# A nanobody against a nucleotidyltransferase domain

The starting design is a nanobody (VHH) that lays its CDR3 loop across helices and a strand of its target, with framework residues supporting it from the side. The target is a polymerase beta nucleotidyltransferase domain-containing protein from the Parcubacteria group. All structures and outcomes here are computed, and none is confirmed by experiment.

Target sequence: MEITDKIKNISDKIVAEYKPEKIILFGSFAWGNPTKDSDIDLLVVKKSDKSPFDRVRDVYRIIFSMGGAIDILVYTPEQIERRKKINDPFILKIINEGKLLYAR

Starting nanobody: QVQLVESGGGSVQPGGSLRLSCVVSGYTSSNDRNGWFRQVPGKGLEWVSGIRRNSGSTYYADSVKGRFTISQDNAKNTVYLQMNSLKPEDTAMYYCAAFVYDPDQEDARAYWGKGTQVTVSS

The two are predicted to dock like this:
């Protein structure tokens, strides 16, 4: 399976089963020079009262069968807004330079 | 970066025992959690057991309570899963996980091993 097809399939499965607000691709596959050893980096934005640990676990339960080398971050919309307000360079880079894969 | 290597899998008869080990490298400090998950082909990932590194608190799925024991040796950065009274339904690929909390980003990241196969058959 080609990497772009794998990324699309991962995103589609998260959308179908987790129903997030957004999915943003970041890291080497979005803005760098990926290698065969590069991780697929996804930021999933989901309204949730669950802990960061539980949110990440829930997404991995959905996509684990799709292979390794997938890094998942799950932020709430409120977390995104807080990081934007403090000009967090990590979150700003993902939002401004990442590849939007899905938005509700 | 954090890497995890599982070992100790194999084939046993029902009622047998196995001890899985997971060596975590690249791991510095944290209030992190470690856990064991398993996957049967064609099914989703099932959580098996977890341990909080700081407190040592342990947690188990109902299907393994009383039969499996998770433990850790933090000096060796190793997590163990002692599996007793094994049943055919315990047959799966077993994965070790480390969950790392980043207080600056307020997020959790998961790191996974490649898995070790456990097969229980009569």

Numbering is sequential along each chain. Residues belong to the binder unless marked as the target's.

R33 in CDR1 and F99, Y101 and A108 in CDR3 gather around target F53. Residues 104 to 107 make polar contacts with target Y75, Q79, R82, R83 and D88, while framework residues L45, Y95 and W112 cover target F64. Each step mutates the baseline, the best design so far.

## Around target F53

What do R33K, D104E and A108L do together? Predicted binding is reduced, and the model cannot place the variant reliably. In the baseline, R33 touches target F53, D104 makes a backbone hydrogen bond with target R83, and A108 sits against target P52 and F53. Leucine may crowd that last spot, but its effect is not isolated.

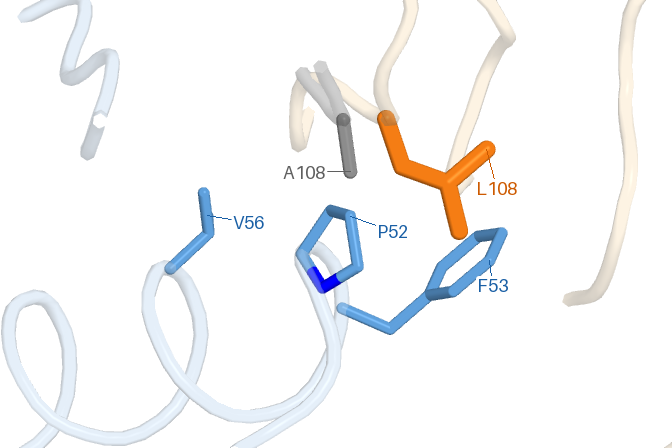
A108L overlaid on the earlier pose near target P52, F53 and V56, with the old side chain gray, the new one orange and target residues blue. Throughout, dashed lines are the polar contacts of just the one model drawn; the description keeps to bonds found in a majority of the models.

How do F99G, Y101E and A110P fare? The design ranks far worse and has no dependable pose. Two aromatic rings beside target F53 disappear, and proline constrains the backbone where alanine meets target Y60. Any of these could unsettle CDR3.

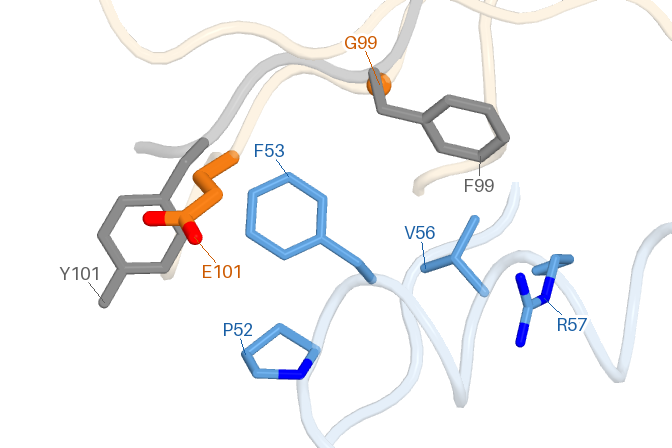
Y101E and F99G on the earlier pose, near target P52, F53, V56 and R57.

What about R33H alone? Predicted binding is essentially unchanged, so R33 stays. Histidine also touches target F53, which suggests that this contact does not need arginine. Elsewhere, Q39 reaches target F64, and Q105 loses its backbone hydrogen bond to target Y75.

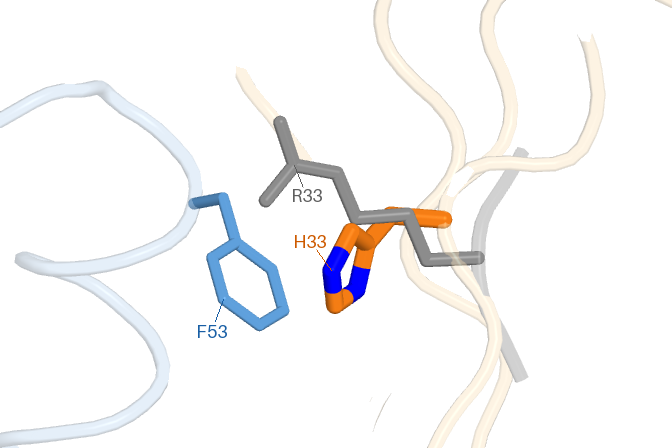
R33H beside target F53.

What follows from A108G with R109W? Computed binding goes down sharply, and placement becomes uncertain. Glycine removes the methyl group facing target P52 and F53, while tryptophan puts a rigid ring where arginine lies along target L73. Either could be responsible.

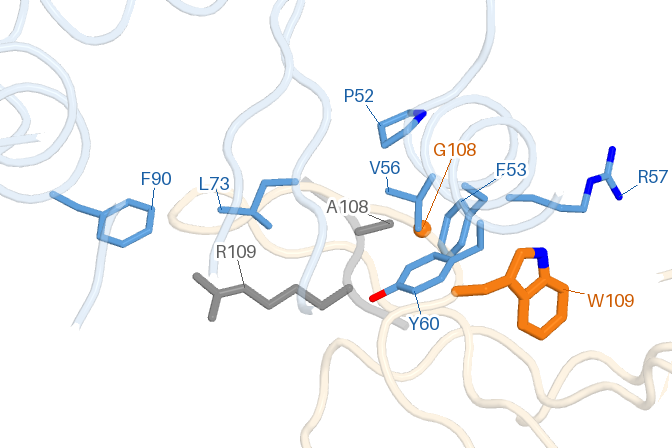
A108G and R109W on the earlier pose, with target residues including P52, F53 and L73.

How does S30R with A108V compare? Predicted binding is improved, and both mutations enter the baseline. Valine keeps the contacts with target P52 and F53 and adds target V56, although Y101 loses touch with target P52. Position 30 in CDR1 makes no steady contact before or after, so fuller hydrophobic packing at 108 is a plausible, unproven explanation.

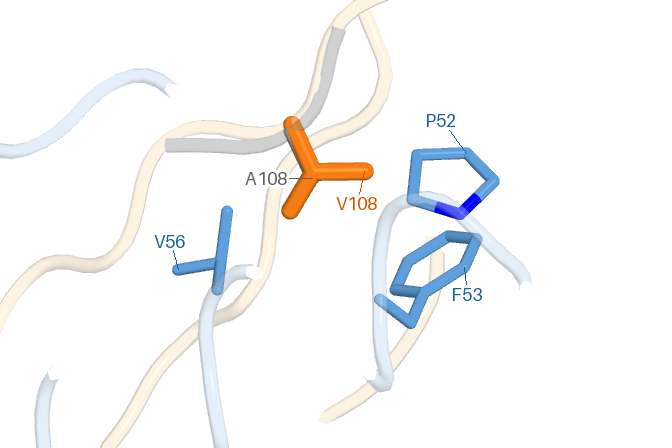
A108V among target P52, F53 and V56.

What happens with F99L and V108S? By the model, this variant is far less likely to bind, and its pose is unresolved. Both baseline residues contact target F53 and V56. Losing a ring and adding a hydroxyl probably suits this nonpolar patch poorly.

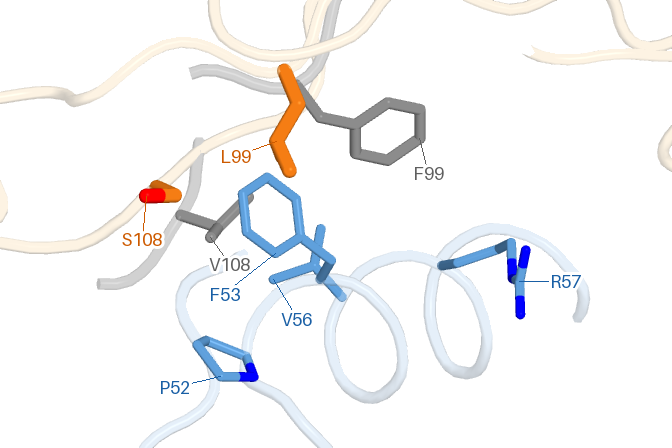
V108S and F99L on the earlier pose, near target P52, F53, V56 and R57.

## The polar stretch of CDR3 and the CDR1 edge

Where do D104K, D107E and V108I lead? Predicted binding is much weaker, with no reliable placement. Lysine brings positive charge near target R83, glutamate lengthens the side chain that hydrogen-bonds to target Y75, and isoleucine adds bulk beside target V56. Their effects cannot be separated.

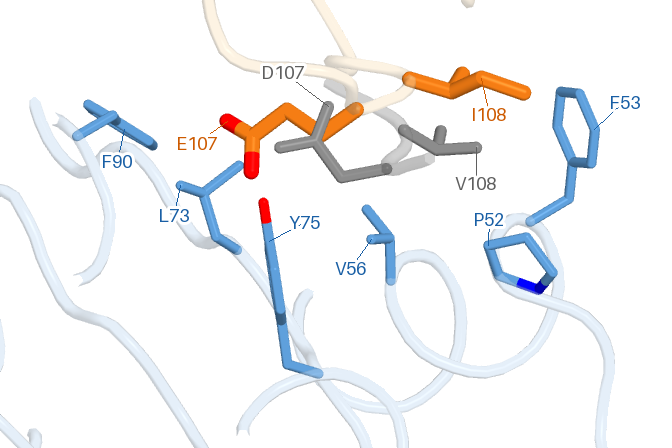
V108I and D107E on the earlier pose, with target residues including F53, V56 and Y75.

What does D104Y do? The design ranks about the same, and D104 stays. Tyrosine keeps the backbone hydrogen bond to target R83, which may explain why so different a side chain is tolerated.

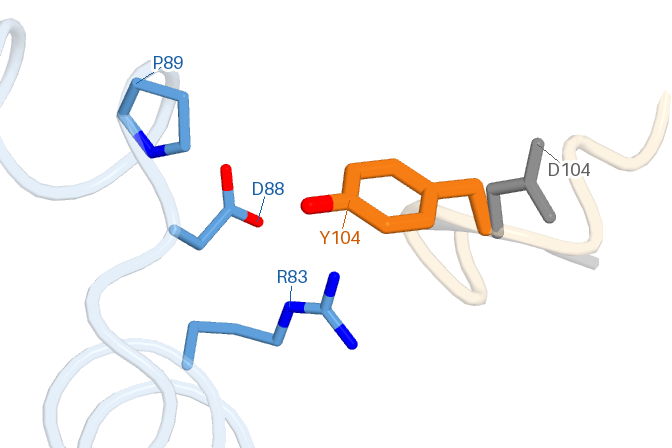
D104Y near target R83, D88 and P89.

How does D32K fare? Computed binding falls steeply, and the model settles on no clear pose. D32 in CDR1 has no steady target contact, so the contacts do not explain the loss.

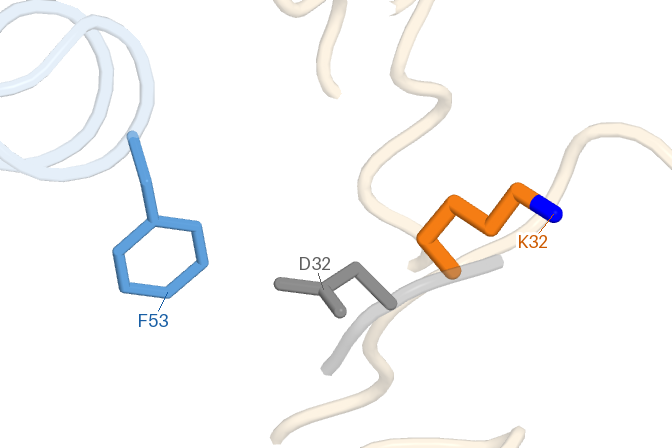
D32K with target F53.

What is the effect of D107N? Predicted binding is stronger, and this becomes the baseline. Asparagine keeps the hydrogen bond and packing with target Y75 and also touches target L73. A neutral amide may suit this largely nonpolar strand better than a charge. Elsewhere, E106 gains a salt bridge to target R83, while Q105 loses a hydrogen bond to target Y75.

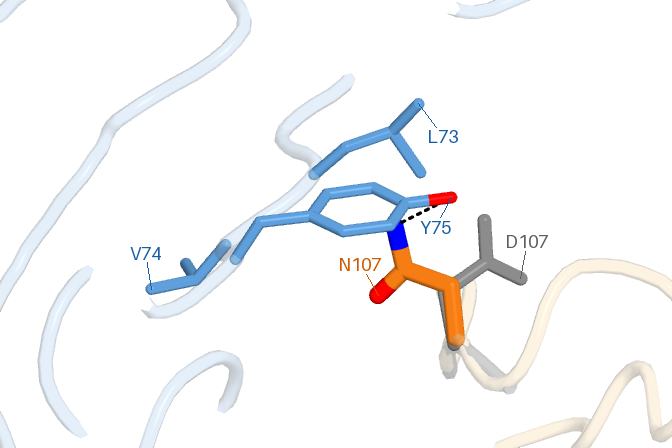
D107N beside target L73, V74 and Y75.

And D32N? Predicted binding is about unchanged, so the baseline keeps D32. Neither residue steadily touches the target. Losing the negative charge is tolerated, which suggests that the trouble with lysine is its length or positive charge.

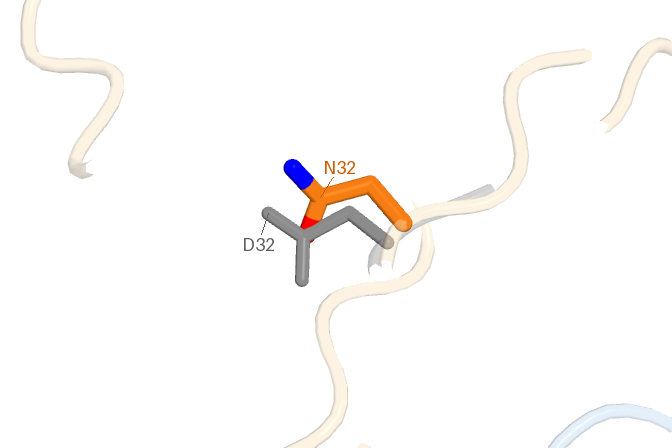
D32N, with no target residue close enough to draw.

## Near target Q79, R82 and R83

What comes of R33Q with E106H? The pair ranks far worse and cannot be placed with confidence. Baseline E106 forms salt bridges with target R82 and R83, which a mostly neutral histidine is unlikely to replace. The mutation at 33, beside target F53, may also contribute.

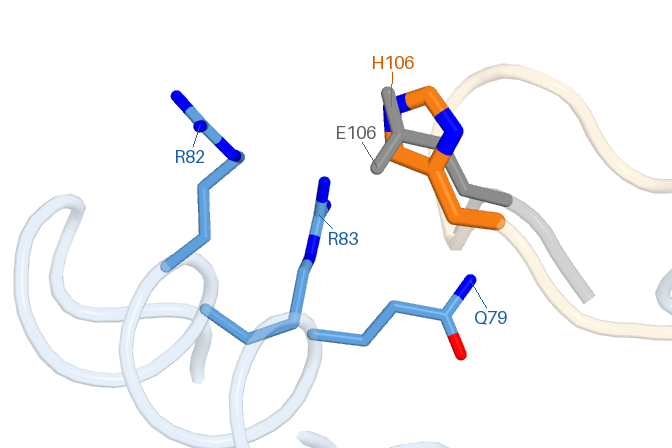
E106H near target Q79, R82 and R83.

How do D32N, D104T and E106D combine? Computed binding goes up, and all three are carried forward. N32 still makes no steady contact, and T104 keeps the backbone hydrogen bond to target R83. D106 retains the backbone bond to target Q79 and trades the salt bridges for a further hydrogen bond to that glutamine and packing against target R83. The shorter acid may fit better, though no step tests it alone.

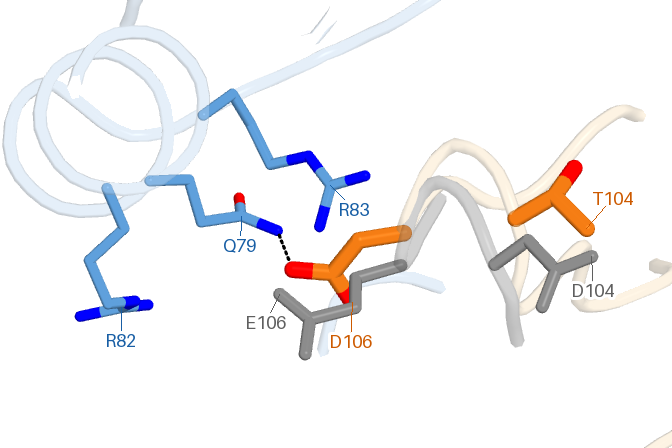
E106D and D104T beside target Q79, R82 and R83.

What about F99H, D106N and N107D? Predicted binding is greatly reduced, leaving the pose in doubt. The ring against target F53 becomes more polar, the acid near target R83 is neutralized, and charge returns beside target L73. The last mutation undoes an earlier gain, but all three may matter.

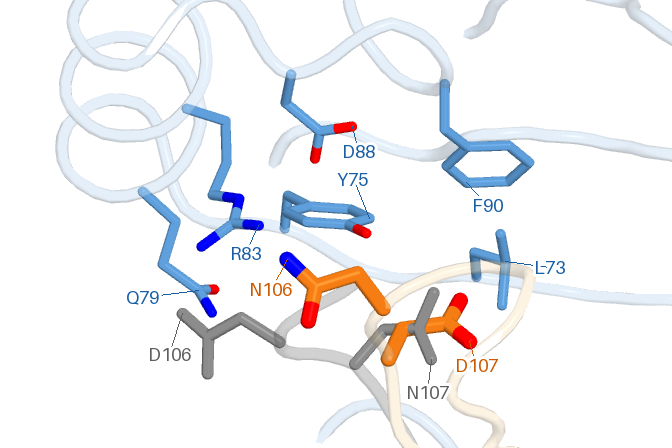
D106N and N107D on the earlier pose, with target residues including L73, Y75, Q79 and R83.

## Across the nonpolar and charged patches

What does R33E do? Predicted binding is weaker. Glutamate still touches target F53 and forms a salt bridge with target R57, but it also lies close to target D54. Repulsion between these acids may outweigh the gains, which include R52 meeting target F53 and D106 pairing with target R82.

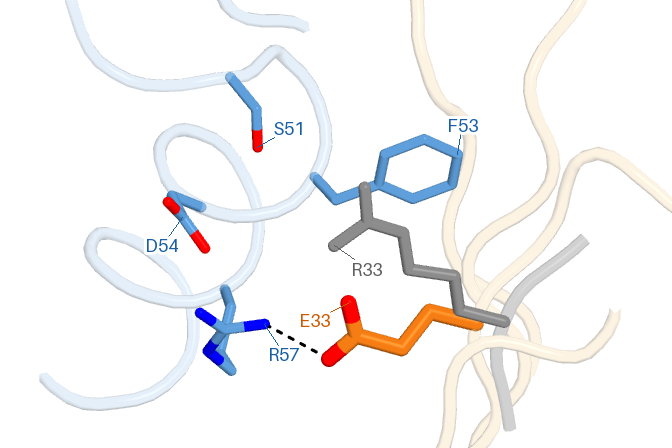
R33E near target S51, F53, D54 and R57.

How do R33D, D106W and A110V compare with the baseline? They rank far worse. D33 stays against target F53, and V110 reaches target V56 as well as Y60. W106 rests against target R82 and R83 but loses the hydrogen bonds to target Q79. The added packing apparently cannot offset the altered polar interactions.

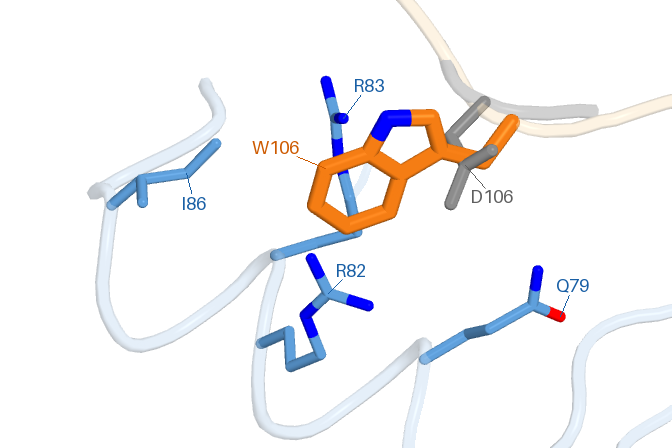
D106W near target Q79, R82, R83 and I86.

What results from D106L and R109T? The model finds binding much less likely and gives no trustworthy pose. Leucine's side chain cannot hydrogen-bond to target Q79, and threonine may be too short to reach target L73 as arginine does.

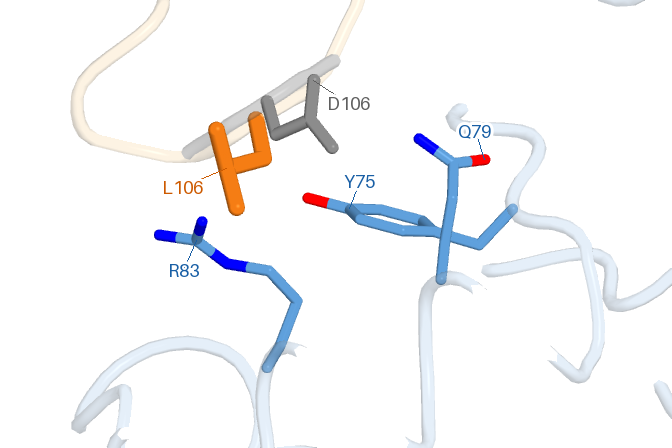
D106L on the earlier pose, near target Y75, Q79 and R83.

Where do Y101F, N107D and V108I lead? Computed binding drops heavily, and the placement is unclear. The ring beside target F53 loses its hydroxyl, charge returns near target Y75, and position 108 grows against target P52, F53 and V56. Unfavorable charge and crowding are both possible causes.

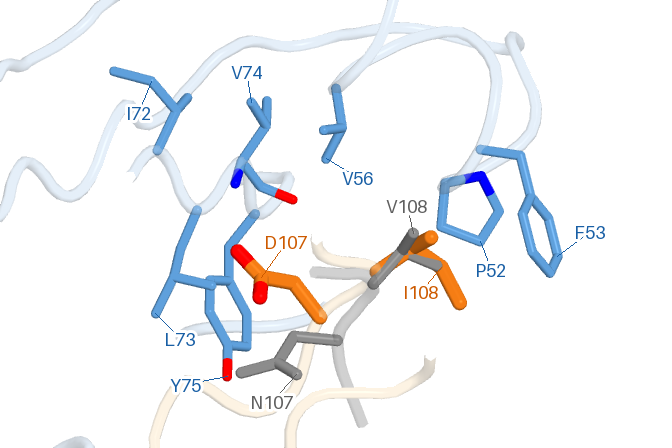
V108I and N107D on the earlier pose, with target residues including F53, V56, L73 and Y75.

What does D106Y do alone? Predicted binding is much weaker. Tyrosine keeps the backbone bond to target Q79 and still touches target R83, but aspartate's additional hydrogen bond is gone. This site appears to prefer a small acid to a bulky neutral ring.

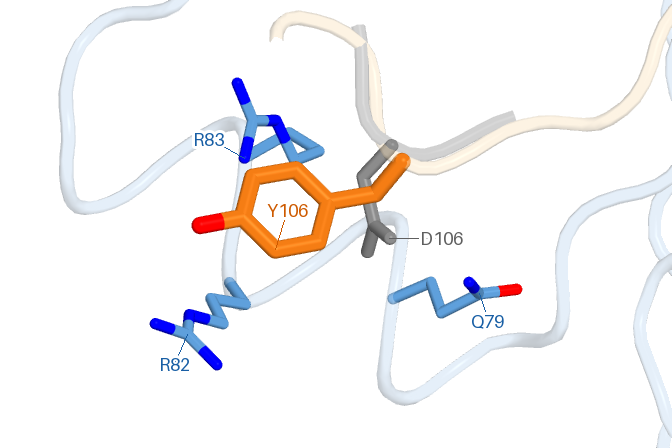
D106Y beside target Q79, R82 and R83.

## The whole interface

The best design carries S30R, D32N, D104T, E106D, D107N and A108V. It ranks far better than the start, and its interface is predicted with confidence.

Final nanobody: QVQLVESGGGSVQPGGSLRLSCVVSGYTSRNNRNGWFRQVPGKGLEWVSGIRRNSGSTYYADSVKGRFTISQDNAKNTVYLQMNSLKPEDTAMYYCAAFVYDPTQDNVRAYWGKGTQVTVSS

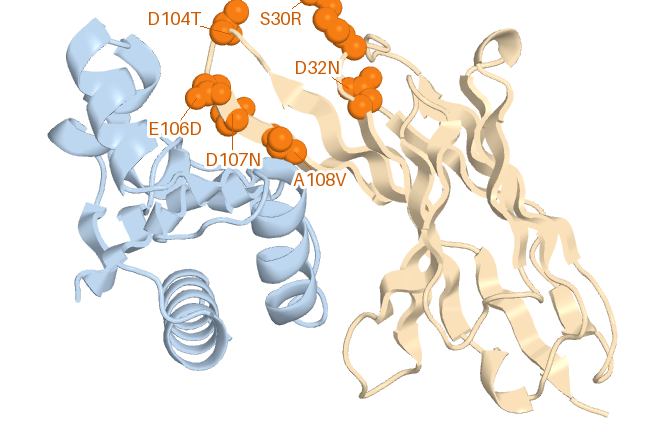
The final complex, with the target pale blue, the binder pale orange and side chains that differ from the start as orange spheres.

The predictions favor a close hydrophobic fit around target P52, F53 and V56, with aromatic rings at 99 and 101 and valine at 108. Variants with glycine, serine, leucine or isoleucine at 108 rank worse, though always alongside other mutations. R109 and A110 extend the contact to target L73 and Y60. Framework residues F37, L45, Y95 and W112, never varied here, cover target R57, Y60 and F64.

On the polar side, the predictions favor neutral asparagine at 107 against target L73 and Y75, and aspartate at 106 by target Q79 and R83. Positions 104 and 105 supply backbone hydrogen bonds, and 104 accepts quite different side chains. The clearest things to avoid are tyrosine at 106, lysine at 32 and glutamate at 33. The combined mutations also argue, less directly, against removing the acid at 106 or replacing F99.